User: A histidine sits among arginines and leucines on a helix of my target, a NERD domain-containing protein from a Chloroflexota bacterium.

Target: MITHHPSSPRHFGLRGLSPFGPDRLATALAHALDDRYHYVRHVLTPGAAPIDAVLVGPSGTWTFIHGRETGRFRRRNGHWYRWNPTTDSWIPWEAREVTAARLAGHRLELLLDRAALPAAVRACLCPARGADVSWEPDQRPGIDAPSSDALERFAATIDGDEVLAQAQVDRIVALLDPRQPVVRLATSPGR

Starting minibinder: MISDKEVKELLEEVLKKSKDPDIKQKAIDVFEKFLDADEEEKESIKNEALDVYDEYEEEKRKQ

Structure prediction before any mutation:
Amino acid sequence: MITHHPSSPRHFGLRGLSPFGPDRLATALAHALDDRYHYVRHVLTPGAAPIDAVLVGPSGTWTFIHGRETGRFRRRNGHWYRWNPTTDSWIPWEAREVTAARLAGHRLELLLDRAALPAAVRACLCPARGADVSWEPDQRPGIDAPSSDALERFAATIDGDEVLAQAQVDRIVALLDPRQPVVRLATSPGR
Amino acid sequence: MISDKEVKELLEEVLKKSKDPDIKQKAIDVFEKFLDADEEEKESIKNEALDVYDEYEEEKRKQ
Repeated sequence: MITHHPSSPRHFGLRGLSPFGPDRLATALAHALDDRYHYVRHVLTPGAAPIDAVLVGPSGTWTFIHGRETGRFRRRNGHWYRWNPTTDSWIPWEAREVTAARLAGHRLELLLDRAALPAAVRACLCPARGADVSWEPDQRPGIDAPSSDALERFAATIDGDEVLAQAQVDRIVALLDPRQPVVRLATSPGR
Repeated sequence: MISDKEVKELLEEVLKKSKDPDIKQKAIDVFEKFLDADEEEKESIKNEALDVYDEYEEEKRKQ
């Protein structure tokens, strides 16, 4: 898997340490996926918060938002719940990060569609480093949302049937990271 | 006055069913404002959501 790093934030990069340290998802994906897959971190979109990452490869395109909320969650009959261990009960939960992840997917779909590129995108909410997340079995959020202990298992499901040709993957990557030398299509003869 | 849940449902319908990328972009922008809004801001944003939904209903009538 080819990883595309963001430009260092000017103020945070003065000490040589990146505020964009290793993410748990990138590690799991790099183990499961070959160099046909591109992982583009910190994708900028006009007028919106950055998308934490986008994965592009033969089996499709994913957006990732790194969720910071820790807990045990479920979706039931169109409603969202969080486990309250103090009262041993499910309480209503706004699921703000699920909605944010879904919207990031829609933003990328519109960007790709306006560029006349294949615009099918799968949204994912994945746990940030240090977030401990579990989803009630069979009560999943309706987008890709791996629990903290399932990141490797999720990554193993990514590779599959080819829905994007390599030229389409390369064009999408070039749109998302126009500054990355690896994405210059005229100079990439398939290493 | 429409509820927070109703606002989310209207915007989700627009995102799912509209074929106009400009209307879908407006729906996304309003939805993101709504997620970040405090209670004082929500009334104005709910009116924006209704305006986007009106554009979507006009789109449906032209089909």

What happens with binder phenylalanine 31 to arginine and glutamate 32 to aspartate?

Advisor: All structures and binding outcomes here come from computation rather than measurement. Both positions lie in the binder's second helix, with unknown contacts because the starting design has no reliable placement. The candidate is predicted to impair binding and is also unplaced, so the start remains the parent.

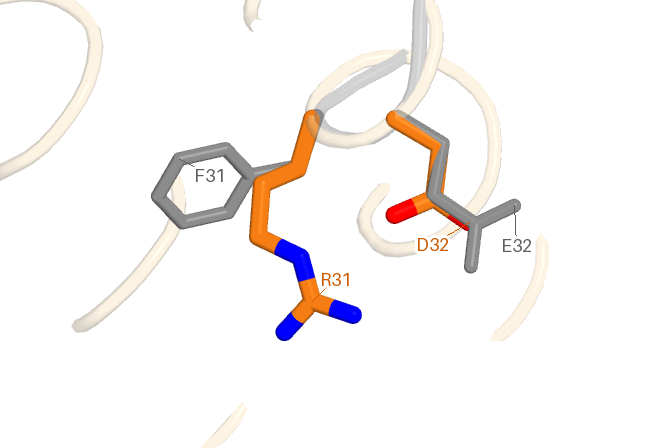
Phenylalanine 31 to arginine and glutamate 32 to aspartate, old side chains gray and new orange, with no target residue (otherwise blue) near enough to draw. Only one of the repeated predictions is pictured each time, with dashes for its possible hydrogen bonds; only those that persist from model to model count as bonds in the text.

User: Glutamate 32 to tryptophan with leucine 35 to glutamine, on that same helix?

Advisor: Predicted affinity is lower. No dependable complex emerges to explain why.

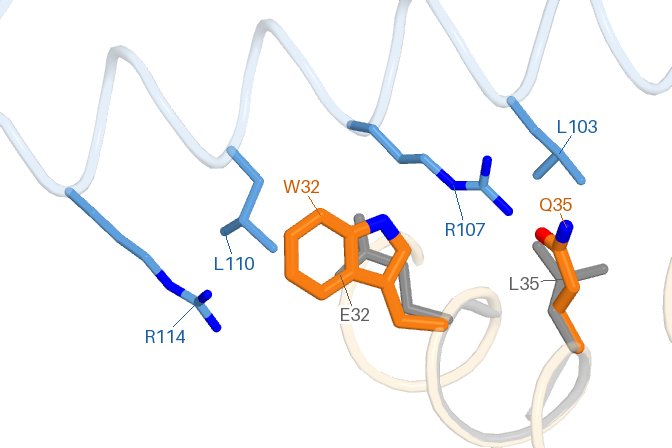
Glutamate 32 to tryptophan and leucine 35 to glutamine, with target Leu103, Arg107, Leu110 and Arg114.

User: Lysine 24 to glutamine with glutamate 32 to arginine?

Advisor: This second-helix pair gives a poorer predicted binder, still without trustworthy contacts to interpret.

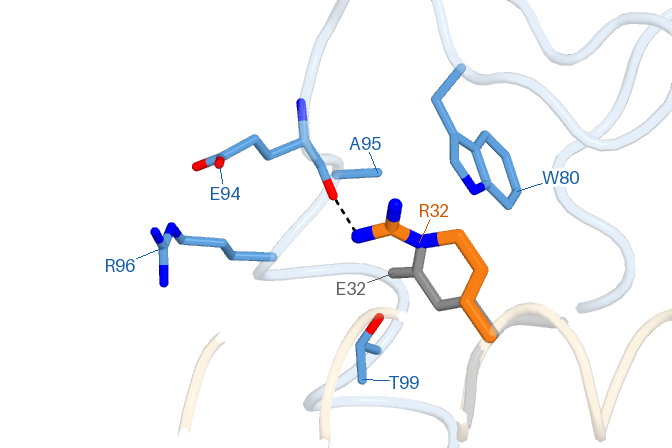
Glutamate 32 to arginine, near target Trp80, Glu94 and Arg96.

User: Proline 21 to lysine with isoleucine 28 to leucine?

Advisor: Both are second-helix residues without known partners. Predicted affinity is far higher, and this becomes the parent. The binder now docks: Lys21 lies against target Leu110, Asp113 and Arg114, with a salt bridge to Asp113 and a backbone hydrogen bond to Arg114. Leu28 nestles among target His106, Arg107 and Leu110. Charge pairing and hydrophobic fit probably contribute, though neither substitution is isolated.

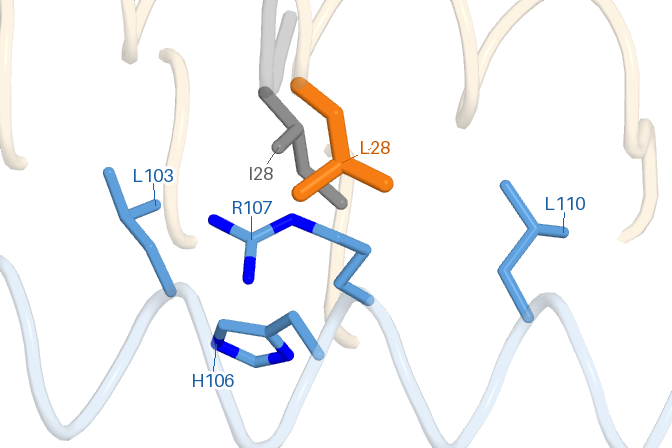
Isoleucine 28 to leucine, with target Leu103, His106, Arg107 and Leu110.

User: Glutamate 12 to threonine with leucine 35 to methionine?

Advisor: Glu12, in the first helix, pairs with target Arg102 and hydrogen-bonds to His106. Leu35 touches target Arg96, Thr99 and Leu103, with a backbone hydrogen bond to Arg96. The substitutions are predicted to be severely damaging. Docking becomes uncertain, perhaps because two contact points change together.

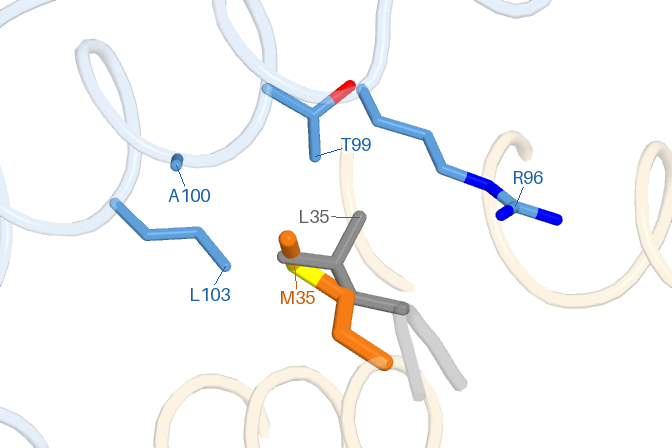
Leucine 35 to methionine, with target Arg96, Thr99, Ala100 and Leu103.

User: Glutamine 25 to valine with leucine 35 to isoleucine?

Advisor: Gln25, in the second helix, rests on target Leu110, while Leu35 spans Arg96, Thr99 and Leu103. This is a poorer predicted binder. Val25 still reaches Leu110, but Ile35 retains only Thr99 and the backbone bond, suggesting that branching near the backbone fits less well. Binder Lys21 also loses its bond to Arg114.

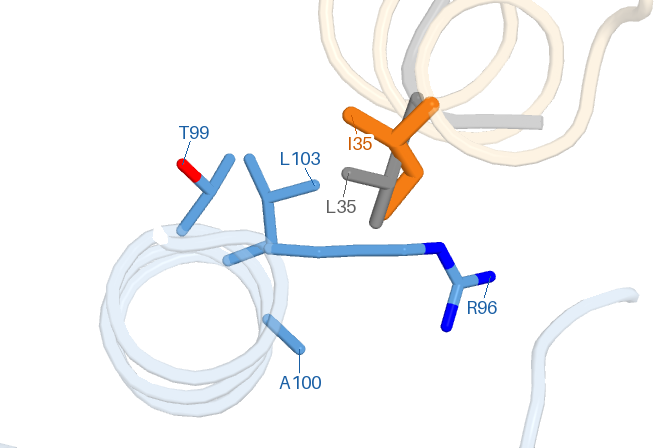
Leucine 35 to isoleucine, with target Arg96, Thr99, Ala100 and Leu103.

User: Lysine 24 to arginine with leucine 35 to phenylalanine?

Advisor: Lys24 touches target Leu110, and Leu35 the patch around Thr99. Predicted affinity is lower. Arg24 gains a salt bridge to target Asp113 and Phe35 adds Ala100, but binder Lys21 loses its own Asp113 bridge and its Leu110 contact. The two positive side chains may compete.

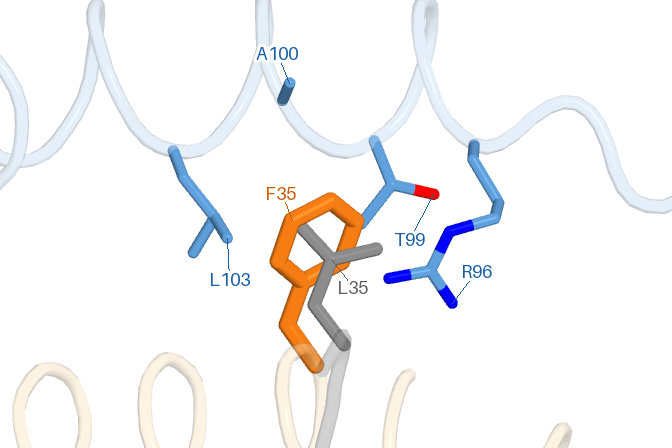
Leucine 35 to phenylalanine, with target Arg96, Thr99, Ala100 and Leu103.

User: Glutamate 12 to phenylalanine with lysine 16 to leucine?

Advisor: On the first helix, Glu12 engages target Arg102 and His106, while Lys16 only grazes His106. The pair is predicted to impair binding greatly. No reliable placement remains, so either substitution could be responsible.

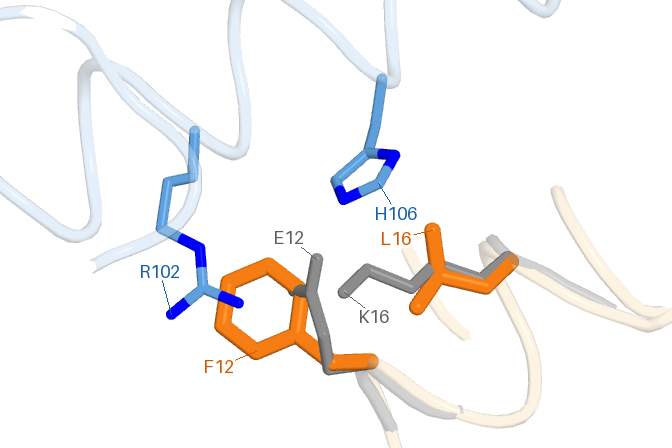
Glutamate 12 to phenylalanine and lysine 16 to leucine, overlaid on the parent's pose beside target Arg102 and His106.

User: Lysine 8 to methionine with leucine 28 to phenylalanine?

Advisor: Lys8, in the first helix, has no consistent partner, whereas Leu28 sits among target His106, Arg107 and Leu110. Predicted affinity is much lower, and the binder no longer settles convincingly. An aromatic ring may be too bulky at position 28.

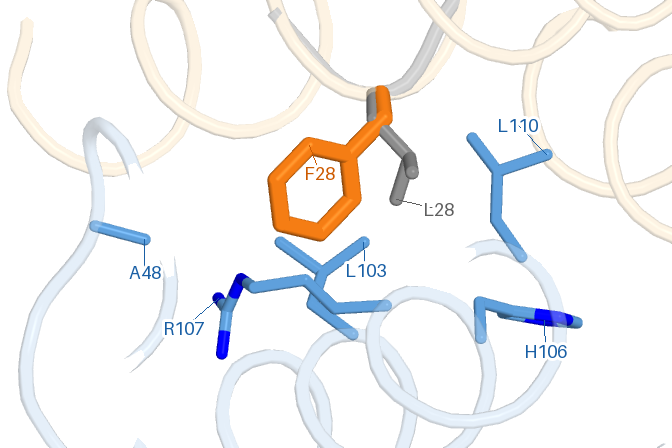
Leucine 28 to phenylalanine, overlaid on the parent's pose near target Leu103, His106, Arg107 and Leu110.

User: Lysine 8 to glutamate with glutamate 12 to phenylalanine?

Advisor: Lys8 is still unengaged, and Glu12 bonds to target Arg102 and His106. This candidate is a far better predicted binder and becomes the parent. Phe12 spreads across target Thr99, Arg102 and His106, while Glu8 brushes Thr99. The ring plausibly offers broad packing, and Glu8 may preserve negative charge near an arginine-rich surface. Phe12 fares badly alongside Leu16, so its context evidently matters.

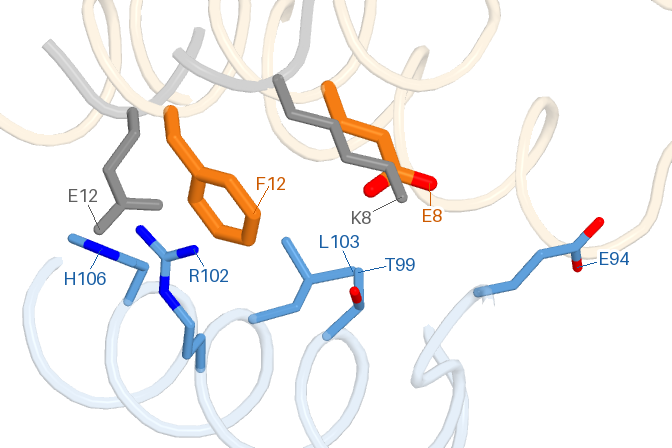
Lysine 8 to glutamate and glutamate 12 to phenylalanine, with target Thr99, Arg102 and His106.

User: Phenylalanine 12 to tyrosine with lysine 21 to asparagine?

Advisor: Phe12 covers target Thr99, Arg102 and His106, and Lys21 meets Leu110, Asp113 and Arg114. The change is predicted to be damaging. Tyr12 keeps only Arg102, and the shorter, neutral Asn21 loses Asp113. Either loss could account for it.

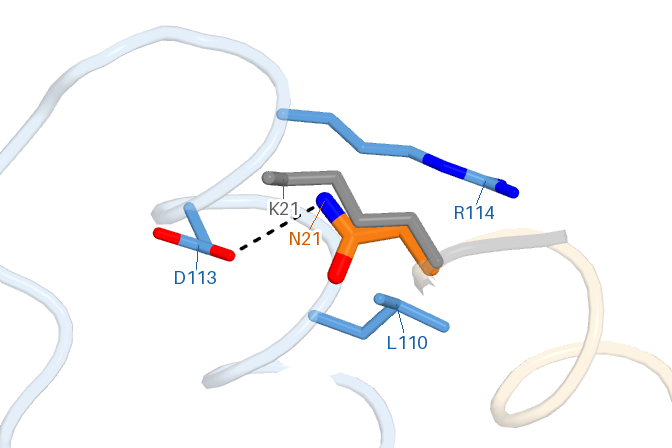
Lysine 21 to asparagine, with target Leu110, Asp113 and Arg114.

User: Leucine 15 to tyrosine with leucine 28 to glutamate?

Advisor: Leu15, in the first helix, leans on target His106, and Leu28 now contacts Leu103, His106, Arg107 and Leu110. Predicted affinity is far lower, with no credible docking. Burying a charge beside the target's leucines is probably costly, and tyrosine may add crowding.

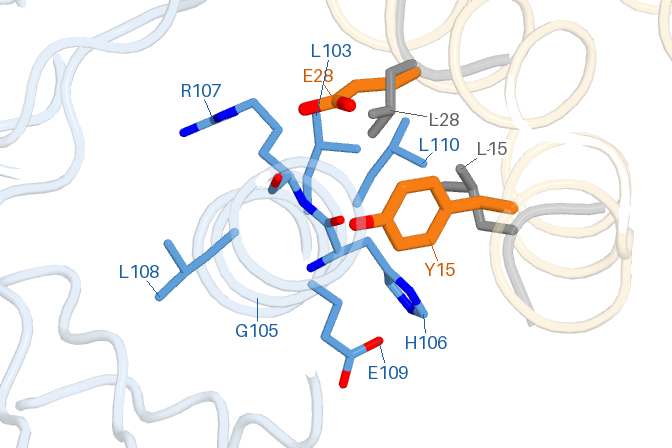
Leucine 15 to tyrosine and leucine 28 to glutamate, overlaid on the parent's pose near target Leu103, His106, Arg107 and Leu110.

User: Lysine 21 to tyrosine with leucine 28 to methionine?

Advisor: Lys21 pairs with target Asp113, and Leu28 fills the space between Leu103 and Leu110. This is predicted to impair binding. Met28 keeps leucine's partners, but Tyr21 loses Asp113, and binder Asp22 loses its bridge to target Arg114. Weaker charge pairing at this end is a plausible cause.

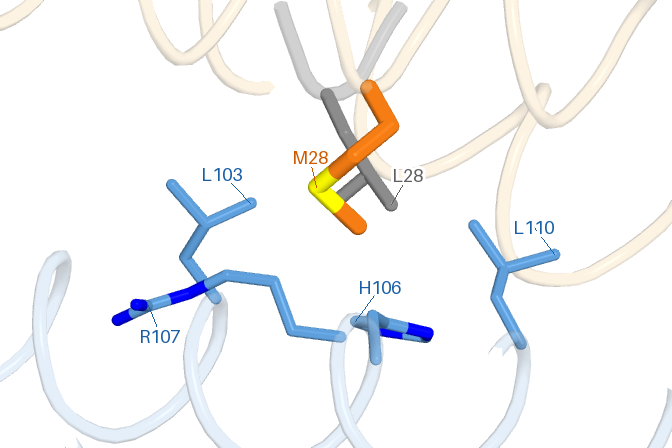
Leucine 28 to methionine, with target Leu103, His106, Arg107 and Leu110.

User: Phenylalanine 12 to glutamate with lysine 21 to asparagine?

Advisor: Phe12 lies over target Thr99, Arg102 and His106, while Lys21 bridges to Asp113. The result is a poorer predicted binder. Glu12 recovers its bonds to Arg102 and His106, which apparently fail to offset the missing ring and Asn21's loss of Asp113.

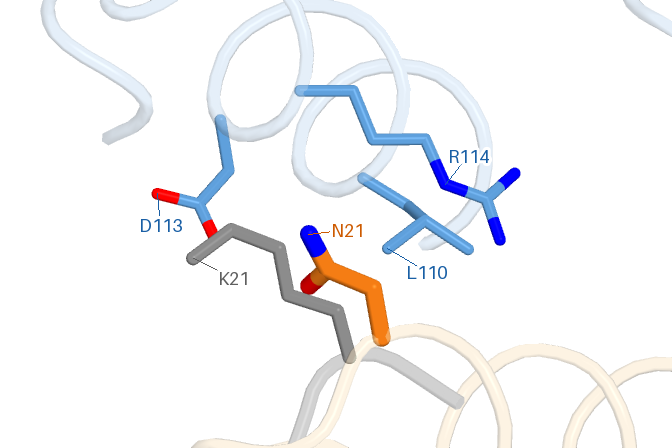
Lysine 21 to asparagine, beside target Leu110, Asp113 and Arg114.

User: Glutamine 25 to glutamate with phenylalanine 31 to leucine?

Advisor: Gln25 touches target Leu110, and Phe31 touches Thr99 and Leu103. The pair is predicted to improve binding, making this the parent. Glu25 keeps Leu110 and adds a salt bridge to target Arg114, while Leu31 retains Leu103. Binder Glu8 now hydrogen-bonds to Thr99, and Glu9 pairs with Arg102. The added charge likely helps, and the smaller leucine may let the first helix settle closer.

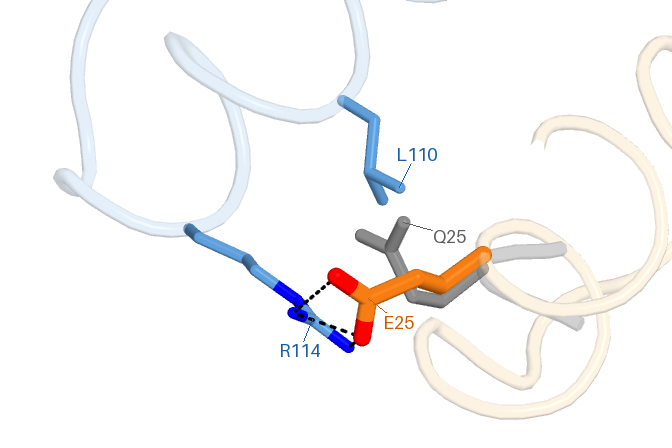
Glutamine 25 to glutamate, with target Leu110 and Arg114.

User: Glutamate 8 to tyrosine with leucine 15 to histidine?

Advisor: Glu8 hydrogen-bonds to target Thr99, and Leu15 rests against His106. Predicted affinity is much lower. His15 gains a hydrogen bond to His106, but Tyr8 merely touches Thr99, and binder Glu9 loses its Arg102 bridge. The first helix's contact network seems to be disturbed.

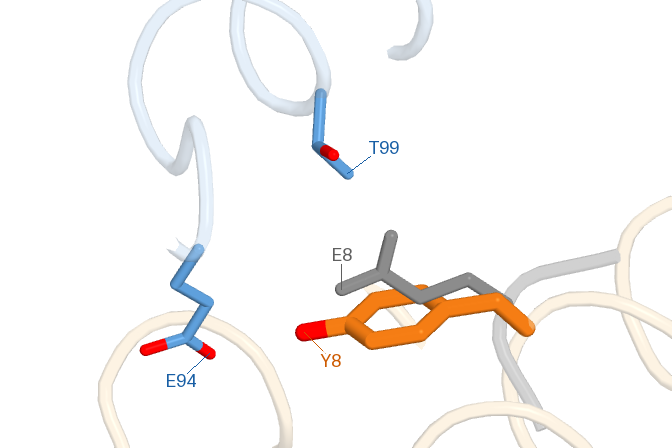
Glutamate 8 to tyrosine, with target Glu94 and Thr99.

User: Phenylalanine 12 to valine with leucine 35 to histidine?

Advisor: Phe12 covers target Thr99, Arg102 and His106, while Leu35 now touches Thr99 and Ala100 and keeps its backbone bond to Arg96. The substitutions are predicted to be highly damaging. His35 contacts Arg96, Thr99 and Leu103, but Val12 finds no lasting partner, and binder Glu8 and Glu9 lose their bonds. Valine is probably too short to support the first helix against the target.

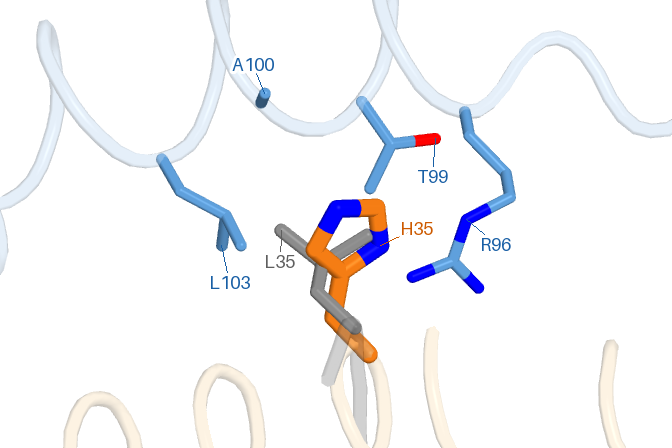
Leucine 35 to histidine, with target Arg96, Thr99, Ala100 and Leu103.

User: Which design is best overall, and what does this target want?

Advisor: The best predicted binder, far ahead of the start and confidently placed, carries Glu8, Phe12, Lys21, Glu25, Leu28 and Leu31.

Final sequence: MISDKEVEELLFEVLKKSKDKDIKEKALDVLEKFLDADEEEKESIKNEALDVYDEYEEEKRKQ

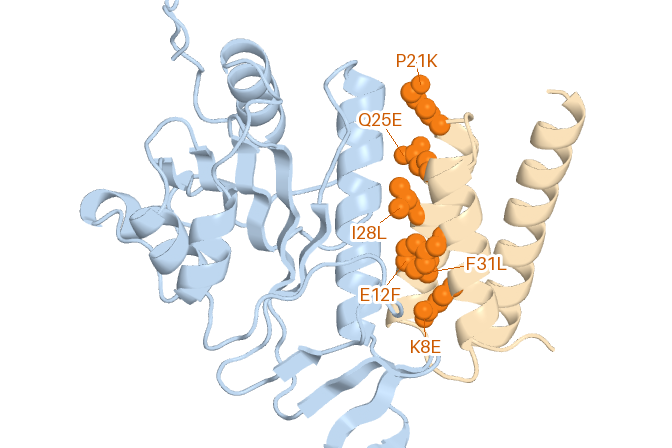
The final complex, target pale blue and binder pale orange, with side chains that differ from the start as orange spheres.

The predictions favor a hydrophobic center: binder Leu28 against target His106, Arg107 and Leu110, Phe12 and Leu15 around His106, Leu31 on Leu103, and Leu35 over Thr99 and Ala100. Around it they favor complementary polar groups. Binder Lys21 pairs with target Asp113, Asp22 and Glu25 with Arg114, Asp29 and Glu32 with Arg107, and Glu9 with Arg102, while Glu8 hydrogen-bonds to Thr99.

They argue against a ring or charge at binder position 28, a small side chain at 12, losing the positive charge at 21, and replacing the leucines at 15 and 35. Because substitutions come in pairs, each single-position preference remains an inference.